The target was the FAD/NAD(P)-binding domain-containing protein of the urate hydroxylase HpyO/Asp monooxygenase CreE-like group from Citrobacter, possibly a single domain of it: MKKTTVAIIGMGPRGLSILERICAQHAQRKQNEHINIVIVDKNAMGVGAHSLSQPDHLLVNTVACQITLFGDATVKNAGSFRSGPCFHQWANEQGYKNVDGRYLKDVAGKPIDANDYLPRRLLGEYLNWFYHEIIKSLPDNISVTQINQQANNILIQDDAKSIIVLEDSQRVVADYVYLTTGHSDNAKTFDDHLVERFIANNYKKNERLDYYSTPYPINNLNKITAESNVIVQGIGLTAYDVISQLTIGRGGKFSREDGELRYHPSGKEPGIFIYST

The starting design was a minibinder of 94 residues: GIISINFFGLFEIEIDPDDFSEDELPILKFNLFYKLKKGFGLSNVTLLFDKKDKTLTIFISNDDGFLEITIDIDDPDDDYFIDIEVDDDGKFFF

This is the structural model for those sequences.
């Protein structure tokens, strides 16, 4: 039996898609060929940026009924497809209910609406659930080795094999490697460098000066005190995440009074100023 | 020397003792998911390399069995090759 080792570095949504497609396509082969899939990721399987610990006020930007991990059987040459619930159906099947705009499990509440925008944490749960569904149904000719560490390096040998160097310097030999860990560290802009230099030059005058070229991970904003003034550049999804973290994430609440939406602060919010060009 | 451990002919891990100091106790844990004749197999594996004591300990378990072995790595210049196998009933041997 020929054995092939395929490494997937990073088991977020992209890694999960690769895993699912390898399993579906290889299961249809009649050859005596075995694939061992080695997964290297220190985080929960499948979740990627949809961490199971992130706050529920961070929402997915697509309605729940339009998110599915299950393939469309009309796609040609895609191999076999499993059927199963879309994100909306899955959330209801898990016992989640809508309780005044919060999504809580095993409580009385409204069923989740197909057009709801659900928390990213719940999408993480859906992704993790799908991973385990794949593992439970592995084809006879596929095995999976799950390593909950970070890969530190990948070395290419003369015979075209790859060596994946783990955090502990242990090594895994693979025939093929999929890199799915997107580092979204963009090069800093000229403006970013100017702001950072201003802060460095003036830190002694005001030690609370700070700059976030990205607000993620969103808990980095927890360092901002209620006495601070925060300038948010932009009006996109990232800006809404920042505002949500600094308001609702700090205990603020909205209510509808006389047909108008009112914000009731907790007293822990900083001053928030938004601009856009 | 290299210490190479092969699991079921499916997965291989390598340890280079020169990558570690005597103050380190590297522990690697992983799960191996595979099909047996009688159904789905899951093995939990723990590798403990103790450079100071010159030992490698391998713990491996599934629903049907458990194996714990300790291997002396007395000569750092030698290569070591360990093959861990599983039979159709899910029992481990080496």

The site lay along the target's strands. Binder strand 2 paired with the backbone of target Arg171, and strand 3 with target Val144 and Gln146. Between these edges lay target Val38, Thr145, Ile147 and Leu166, while Ile135 and the loop bearing Asp140 stood at one end. All structures and effects on binding described here were computed, not measured. Each trial was compared with the best design so far, called the baseline.

## Trial 1: I13Q + F20H

Binder Ile13 rested against target Arg171, and binder Phe20 against target Ser169. With both replaced, the design was predicted to bind worse. The model could not place it reliably. Polar side chains may have weakened the packing, but the two effects could not be separated.

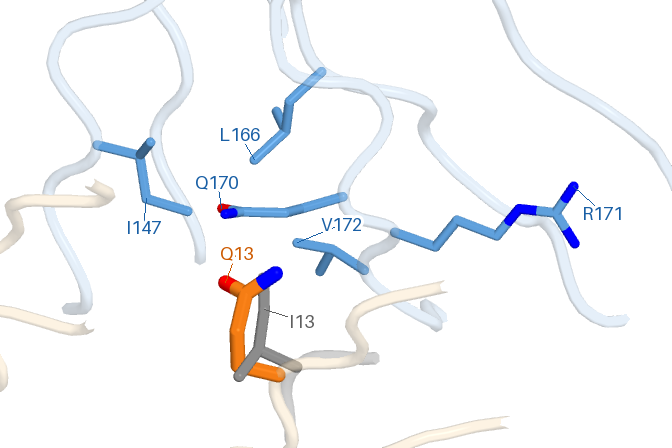
I13Q, with the variant laid onto the earlier pose near target Gln170, Arg171 and Val172, showing the old side chain in gray, the new in orange and target residues in blue. Throughout, dashed lines are the polar contacts of just the one model drawn; the discussion ignores those that don't recur across predictions.

## Trial 2: F11I

The ring of binder Phe11 lay across target Val38, Thr145, Ile147 and Val172. Isoleucine made binding less likely, by the model, and no dependable pose emerged. The smaller side chain probably gave up the ring's reach without offering another kind of interaction.

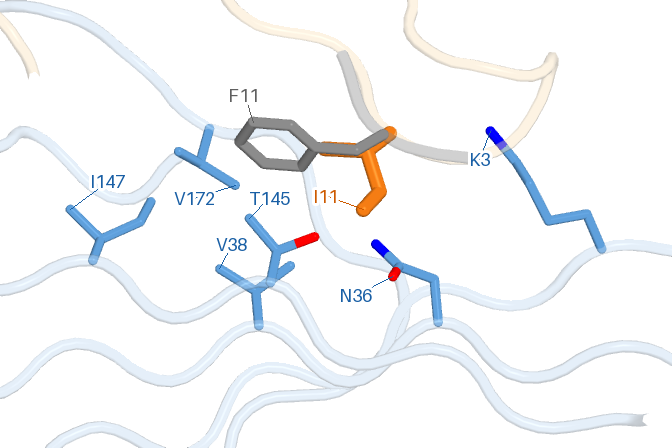
F11I, with the variant laid onto the earlier pose beside target Val38, Thr145, Ile147 and Val172.

## Trial 3: F40R

Binder Phe40, on strand 4, leaned on target Ile135. The arginine variant was predicted to bind far better and became the baseline. Arg40 formed a salt bridge with target Asp140, suggesting that a long, positive side chain suited this acidic loop better than a nonpolar ring suited the nearby helix.

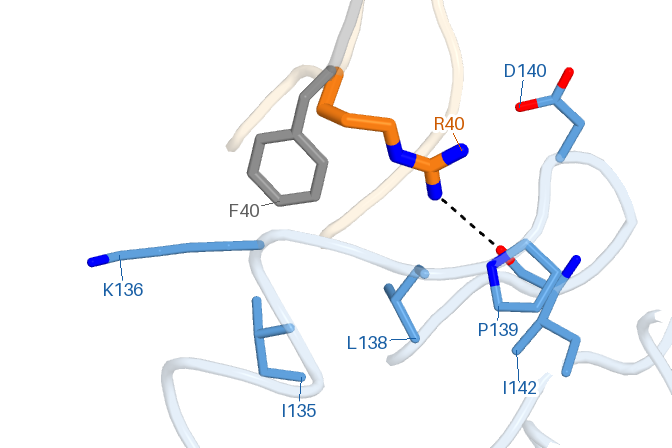
F40R with target Ile135, Leu138 and Asp140.

## Trial 4: L28F

Binder Leu28 nestled among target Gln149, Leu166 and Gln170. Predicted binding was much worse with phenylalanine. The ring touched Asp168 and Gln170 but lost Gln149 and Leu166, and binder Ile15 also left Gln170. The space seemed to fit leucine better than a broad, rigid ring.

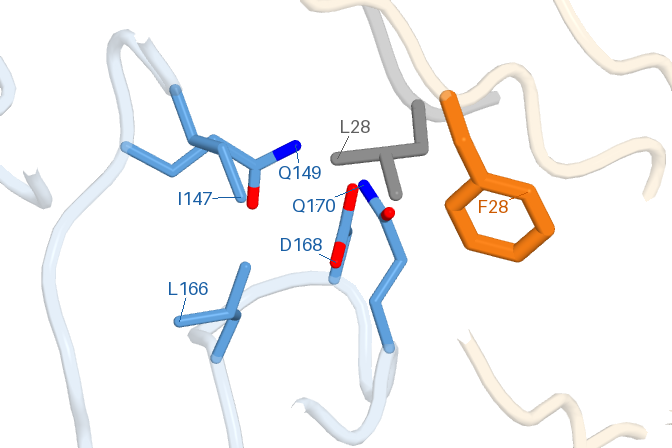
L28F among target Gln149, Leu166, Asp168 and Gln170.

## Trial 5: L32F

In the baseline, binder Leu32 only grazed target Val144 and Thr145. By the model, the swap left the design far less likely to bind. Phe32 gained packing against target Ser143 and Thr145, but binder Leu10 lost its backbone hydrogen bond to target Asn36, and binder Ile13 lost target Gln170. The extra bulk may have displaced the neighboring strand.

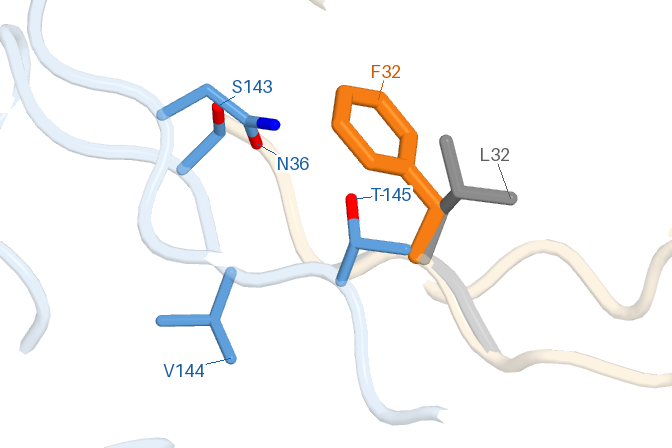
L32F beside target Asn36, Ser143, Val144 and Thr145.

## Trial 6: F20H

Binder Phe20, in a loop, lay against target Asp168 and Ser169. With histidine as the only change, the design was predicted to bind worse. His20 scarcely reached either residue, and binder Ile15 lost target Gln170. A smaller, more polar ring apparently covered this turn less well.

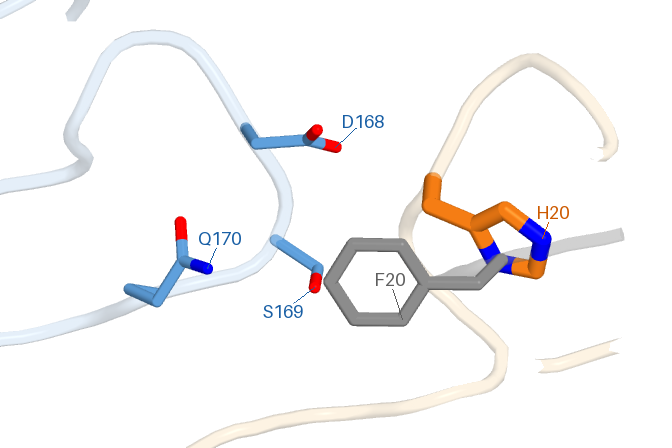
F20H near target Asp168, Ser169 and Gln170.

## Trial 7: G9D + L28F

The backbone of binder Gly9 was hydrogen-bonded to target Lys3, while binder Leu28 met target Gln149, Leu166 and Gln170. The pair was far less likely to bind, by the model, and its placement was uncertain. L28F alone had already caused a large drop, so little could be learned about Asp9.

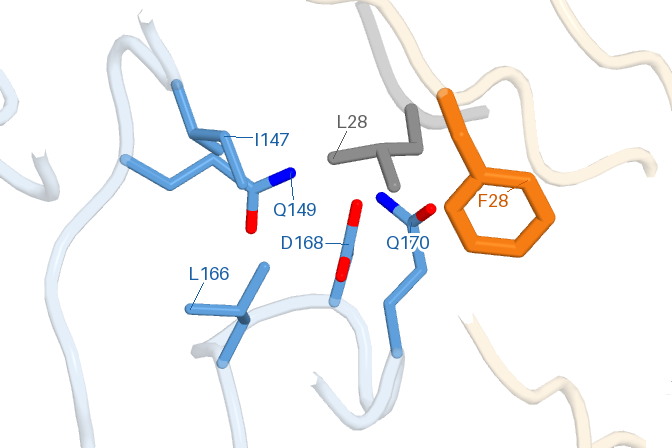
L28F with target Gln149, Leu166, Asp168 and Gln170.

## Trial 8: L10Y + R40W

Binder Leu10 touched target His34 and made a backbone hydrogen bond to Asn36, and binder Arg40 paired with target Asp140. The model predicted much worse binding and found no trustworthy pose. Tryptophan could not preserve the salt bridge, a plausible cost, although the larger residue at position 10 may also have contributed.

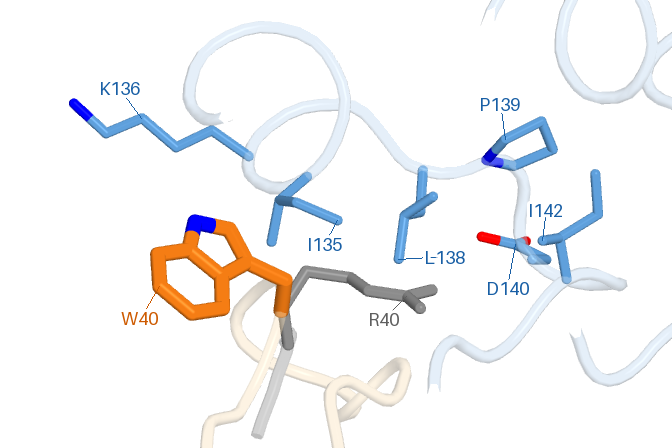
R40W near target Ile135, Leu138 and Asp140.

## Trial 9: F11T + P26G

Binder Phe11 still covered target Val38, Thr145, Ile147 and Val172, whereas binder Pro26 only brushed target Asp168 and Gln170. This design was predicted to bind better, and both swaps entered the baseline.

Thr11 hydrogen-bonded to target Asn36 and Thr145, while Gly26 remained marginal. Binder Glu12 gained backbone pairing with target Val173, and binder Leu10 a backbone bond to target Lys3, though binder Ile13 lost target Gln170. Threonine branches like isoleucine, so its hydroxyl might explain the contrast with F11I. Added flexibility from Gly26 could also have mattered, and neither swap was tested alone.

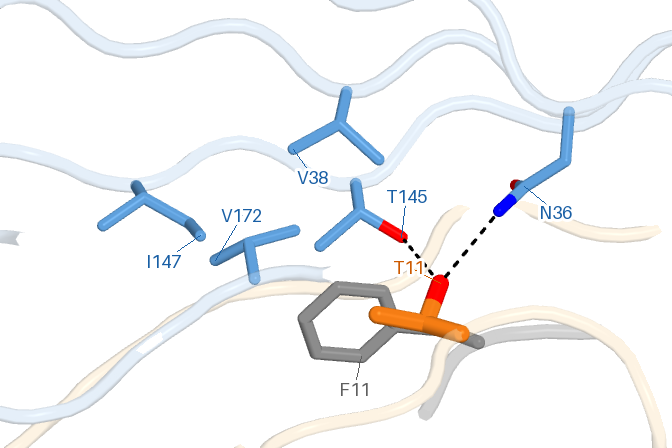
F11T among target Asn36, Val38, Thr145 and Ile147.

## Trial 10: F20P + L32Q

Binder Phe20 contacted target Ser169, and binder Leu32 target Thr145. Changing both made the design far less likely to bind, by the model. Pro20 had no lasting contact. Gln32 hydrogen-bonded to target Asn36, Thr145 and the backbone of Val144, but binder Leu10 lost target His34 and binder Phe33 lost target Gln146. The new bonds may not have repaid the cost of burying an amide, or the altered loop may have outweighed them.

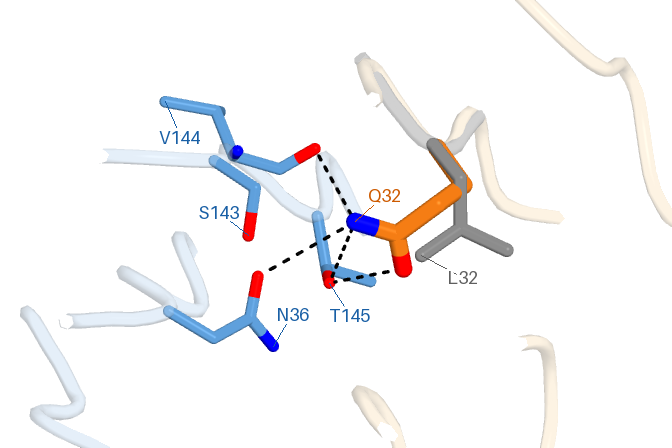
L32Q beside target Asn36, Val144 and Thr145.

## Trial 11: R40S

In this baseline's structure, binder Arg40 only skimmed target Leu138, and its salt bridge was not seen. The serine variant was predicted to bind worse. Ser40 made no consistent contact, although binder Lys35 gained a hydrogen bond to the backbone of target Leu138. Arginine's reach and charge probably helped even without a fixed pairing.

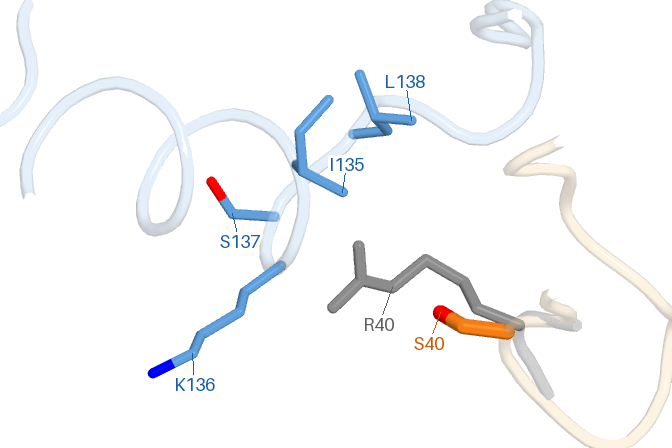
R40S near target Ile135, Lys136 and Leu138.

## Trial 12: L28I

Binder Leu28 again sat against target Gln149, Leu166 and Gln170. Its isomer was less likely to bind, by the model. Ile28 kept Leu166 and Gln170, traded Gln149 for Ile147, and made a backbone hydrogen bond to Asp168. Binder Gly9 and Gly26 also gained backbone bonds. These contacts did not readily explain the decline, though leucine's shape may simply have fitted better.

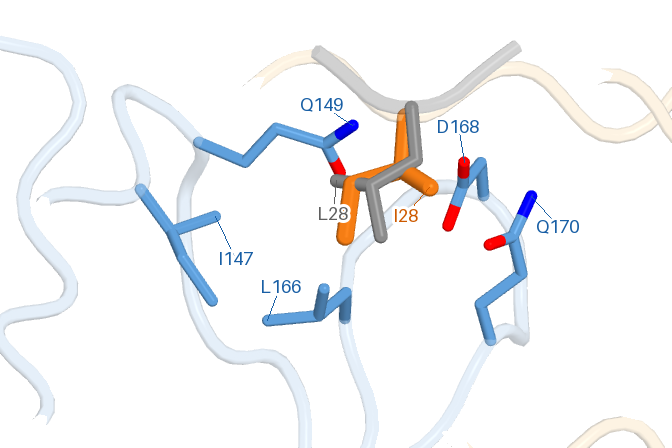
L28I among target Ile147, Gln149, Leu166 and Gln170.

## Trial 13: F20T + G26Y

Binder Phe20 rested on target Ser169, and binder Gly26 hardly met target Asp168 and Gln170. Together the swaps gave worse predicted binding. Thr20 lost steady contact, and Tyr26 touched little more than glycine had. Binder Asp19 lost its salt bridge to target Arg171, and binder Ile27 its backbone bond to target Gln149. Either swap could have loosened this end of the interface.

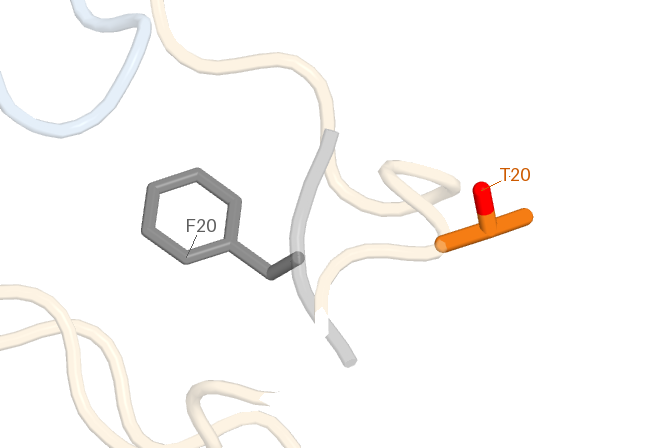
F20T, with the old binder laid onto the new pose and no target residue close enough to be drawn.

## Trial 14: L28F

This swap returned in the baseline carrying Thr11 and Gly26, where binder Leu28 still touched target Gln149, Leu166 and Gln170. Once more the design was predicted to bind far worse. Phe28 shifted to Asp168 and Gln170, while binder Ile15, Ile27 and Phe30 lost contacts with target Gln170, Gln149 and Thr145, respectively. The repeated result pointed to a poor local fit for the ring.

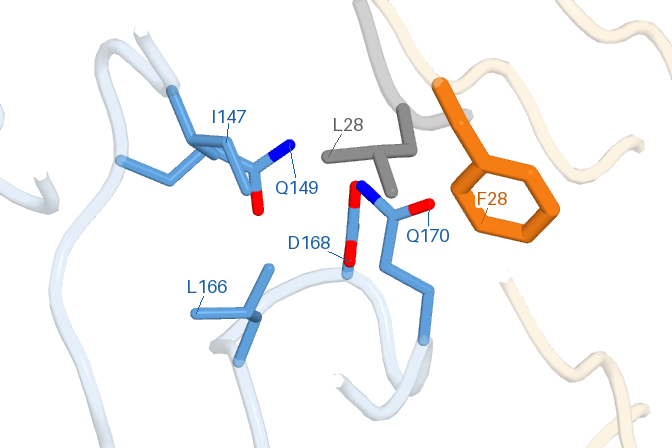
L28F beside target Gln149, Leu166, Asp168 and Gln170.

## Trial 15: L32I + G41S

Binder Leu32 lay against target Thr145, and binder Gly41 had no regular contact with the target. The model found this variant more likely to bind, and it became the baseline. Ile32 only lightly touched target Val144 and Thr145, and Ser41 stayed out of contact, so the contacts did not explain the gain. Isoleucine favors strands and serine is less flexible than glycine, so either might have steadied the binder's own sheet.

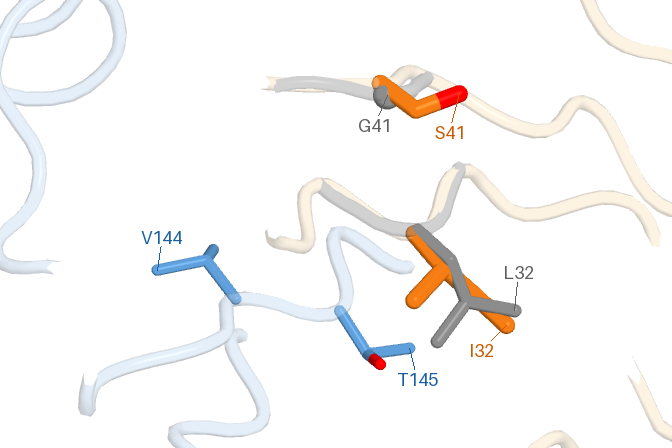
L32I + G41S with target Val144 and Thr145.

## Trial 16: E12W + K35Y

Binder Glu12 touched target Val173 and paired with its backbone, while binder Lys35 formed a salt bridge with target Asp140. The double swap was predicted to bind worse. Trp12 kept the Val173 contacts, and Tyr35 spread over target Leu138, Pro139 and Asp140, hydrogen-bonding to the Leu138 backbone. However, the Lys35 salt bridge was gone, as was the one that binder Arg40 made to Asp140 in this baseline. Losing both probably outweighed the added packing and a new salt bridge from binder Asp16 to target Arg171, though an effect of Trp12 could not be excluded.

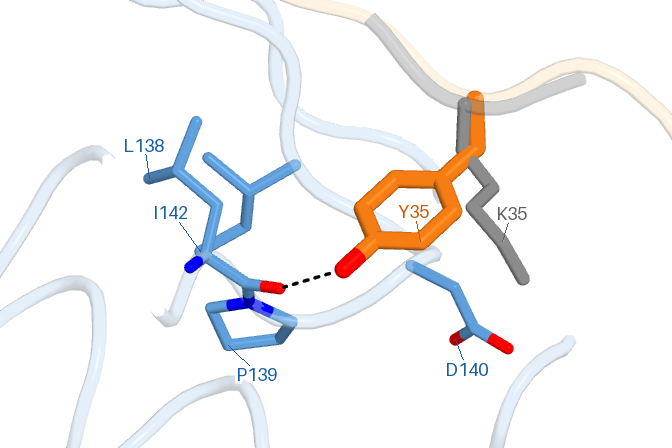
K35Y with target Leu138, Pro139 and Asp140.

## The final design and the target's preferences

The best design came from trial 15 and carried F11T + P26G + L32I + F40R + G41S: GIISINFFGLTEIEIDPDDFSEDELGILKFNIFYKLKKGRSLSNVTLLFDKKDKTLTIFISNDDGFLEITIDIDDPDDDYFIDIEVDDDGKFFF

It had a confidently modelled interface and was predicted to bind far better than the starting design.

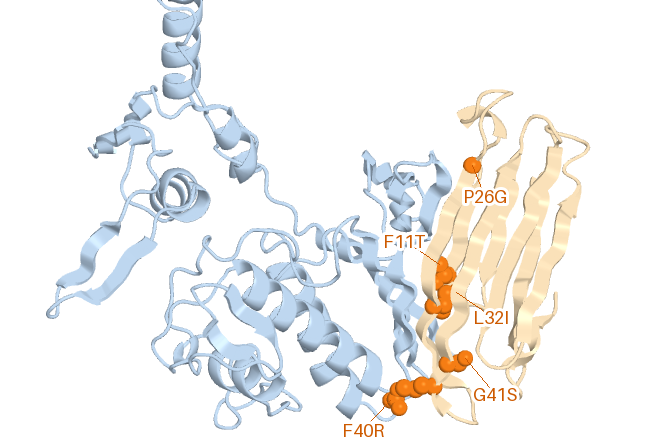
The whole final complex, with the target in pale blue, the binder in pale orange and side chains that differ from the start as orange spheres.

The predictions favored a binder that paired with both strand edges, through Glu12 and Glu14 with target Val173 and Arg171, and through Asn31 and Phe33 with target Gln146 and Val144. Binder Leu10 held target Lys3 and Asn36 through its backbone, while the untested rings of Phe30 and Phe33 covered target Ile147 and Ile135.

Near target Asp140, the model preferred long, positive side chains, clearly so at binder position 40 and probably at 35. It favored leucine at 28, against target Leu166 and Gln170, and phenylalanine at 20, against target Ser169. A small hydroxyl-bearing residue at 11, bonding to target Asn36 and Thr145, and a compact nonpolar residue at 32 also appeared suitable, although each gain came with a second swap.

The predictions argued most strongly against phenylalanine at 28 or 32, and also against isoleucine at 11 or 28, smaller residues at 20, and removing positive charge near target Asp140. Added contacts often accompanied worse predicted binding when existing ones were lost in the exchange.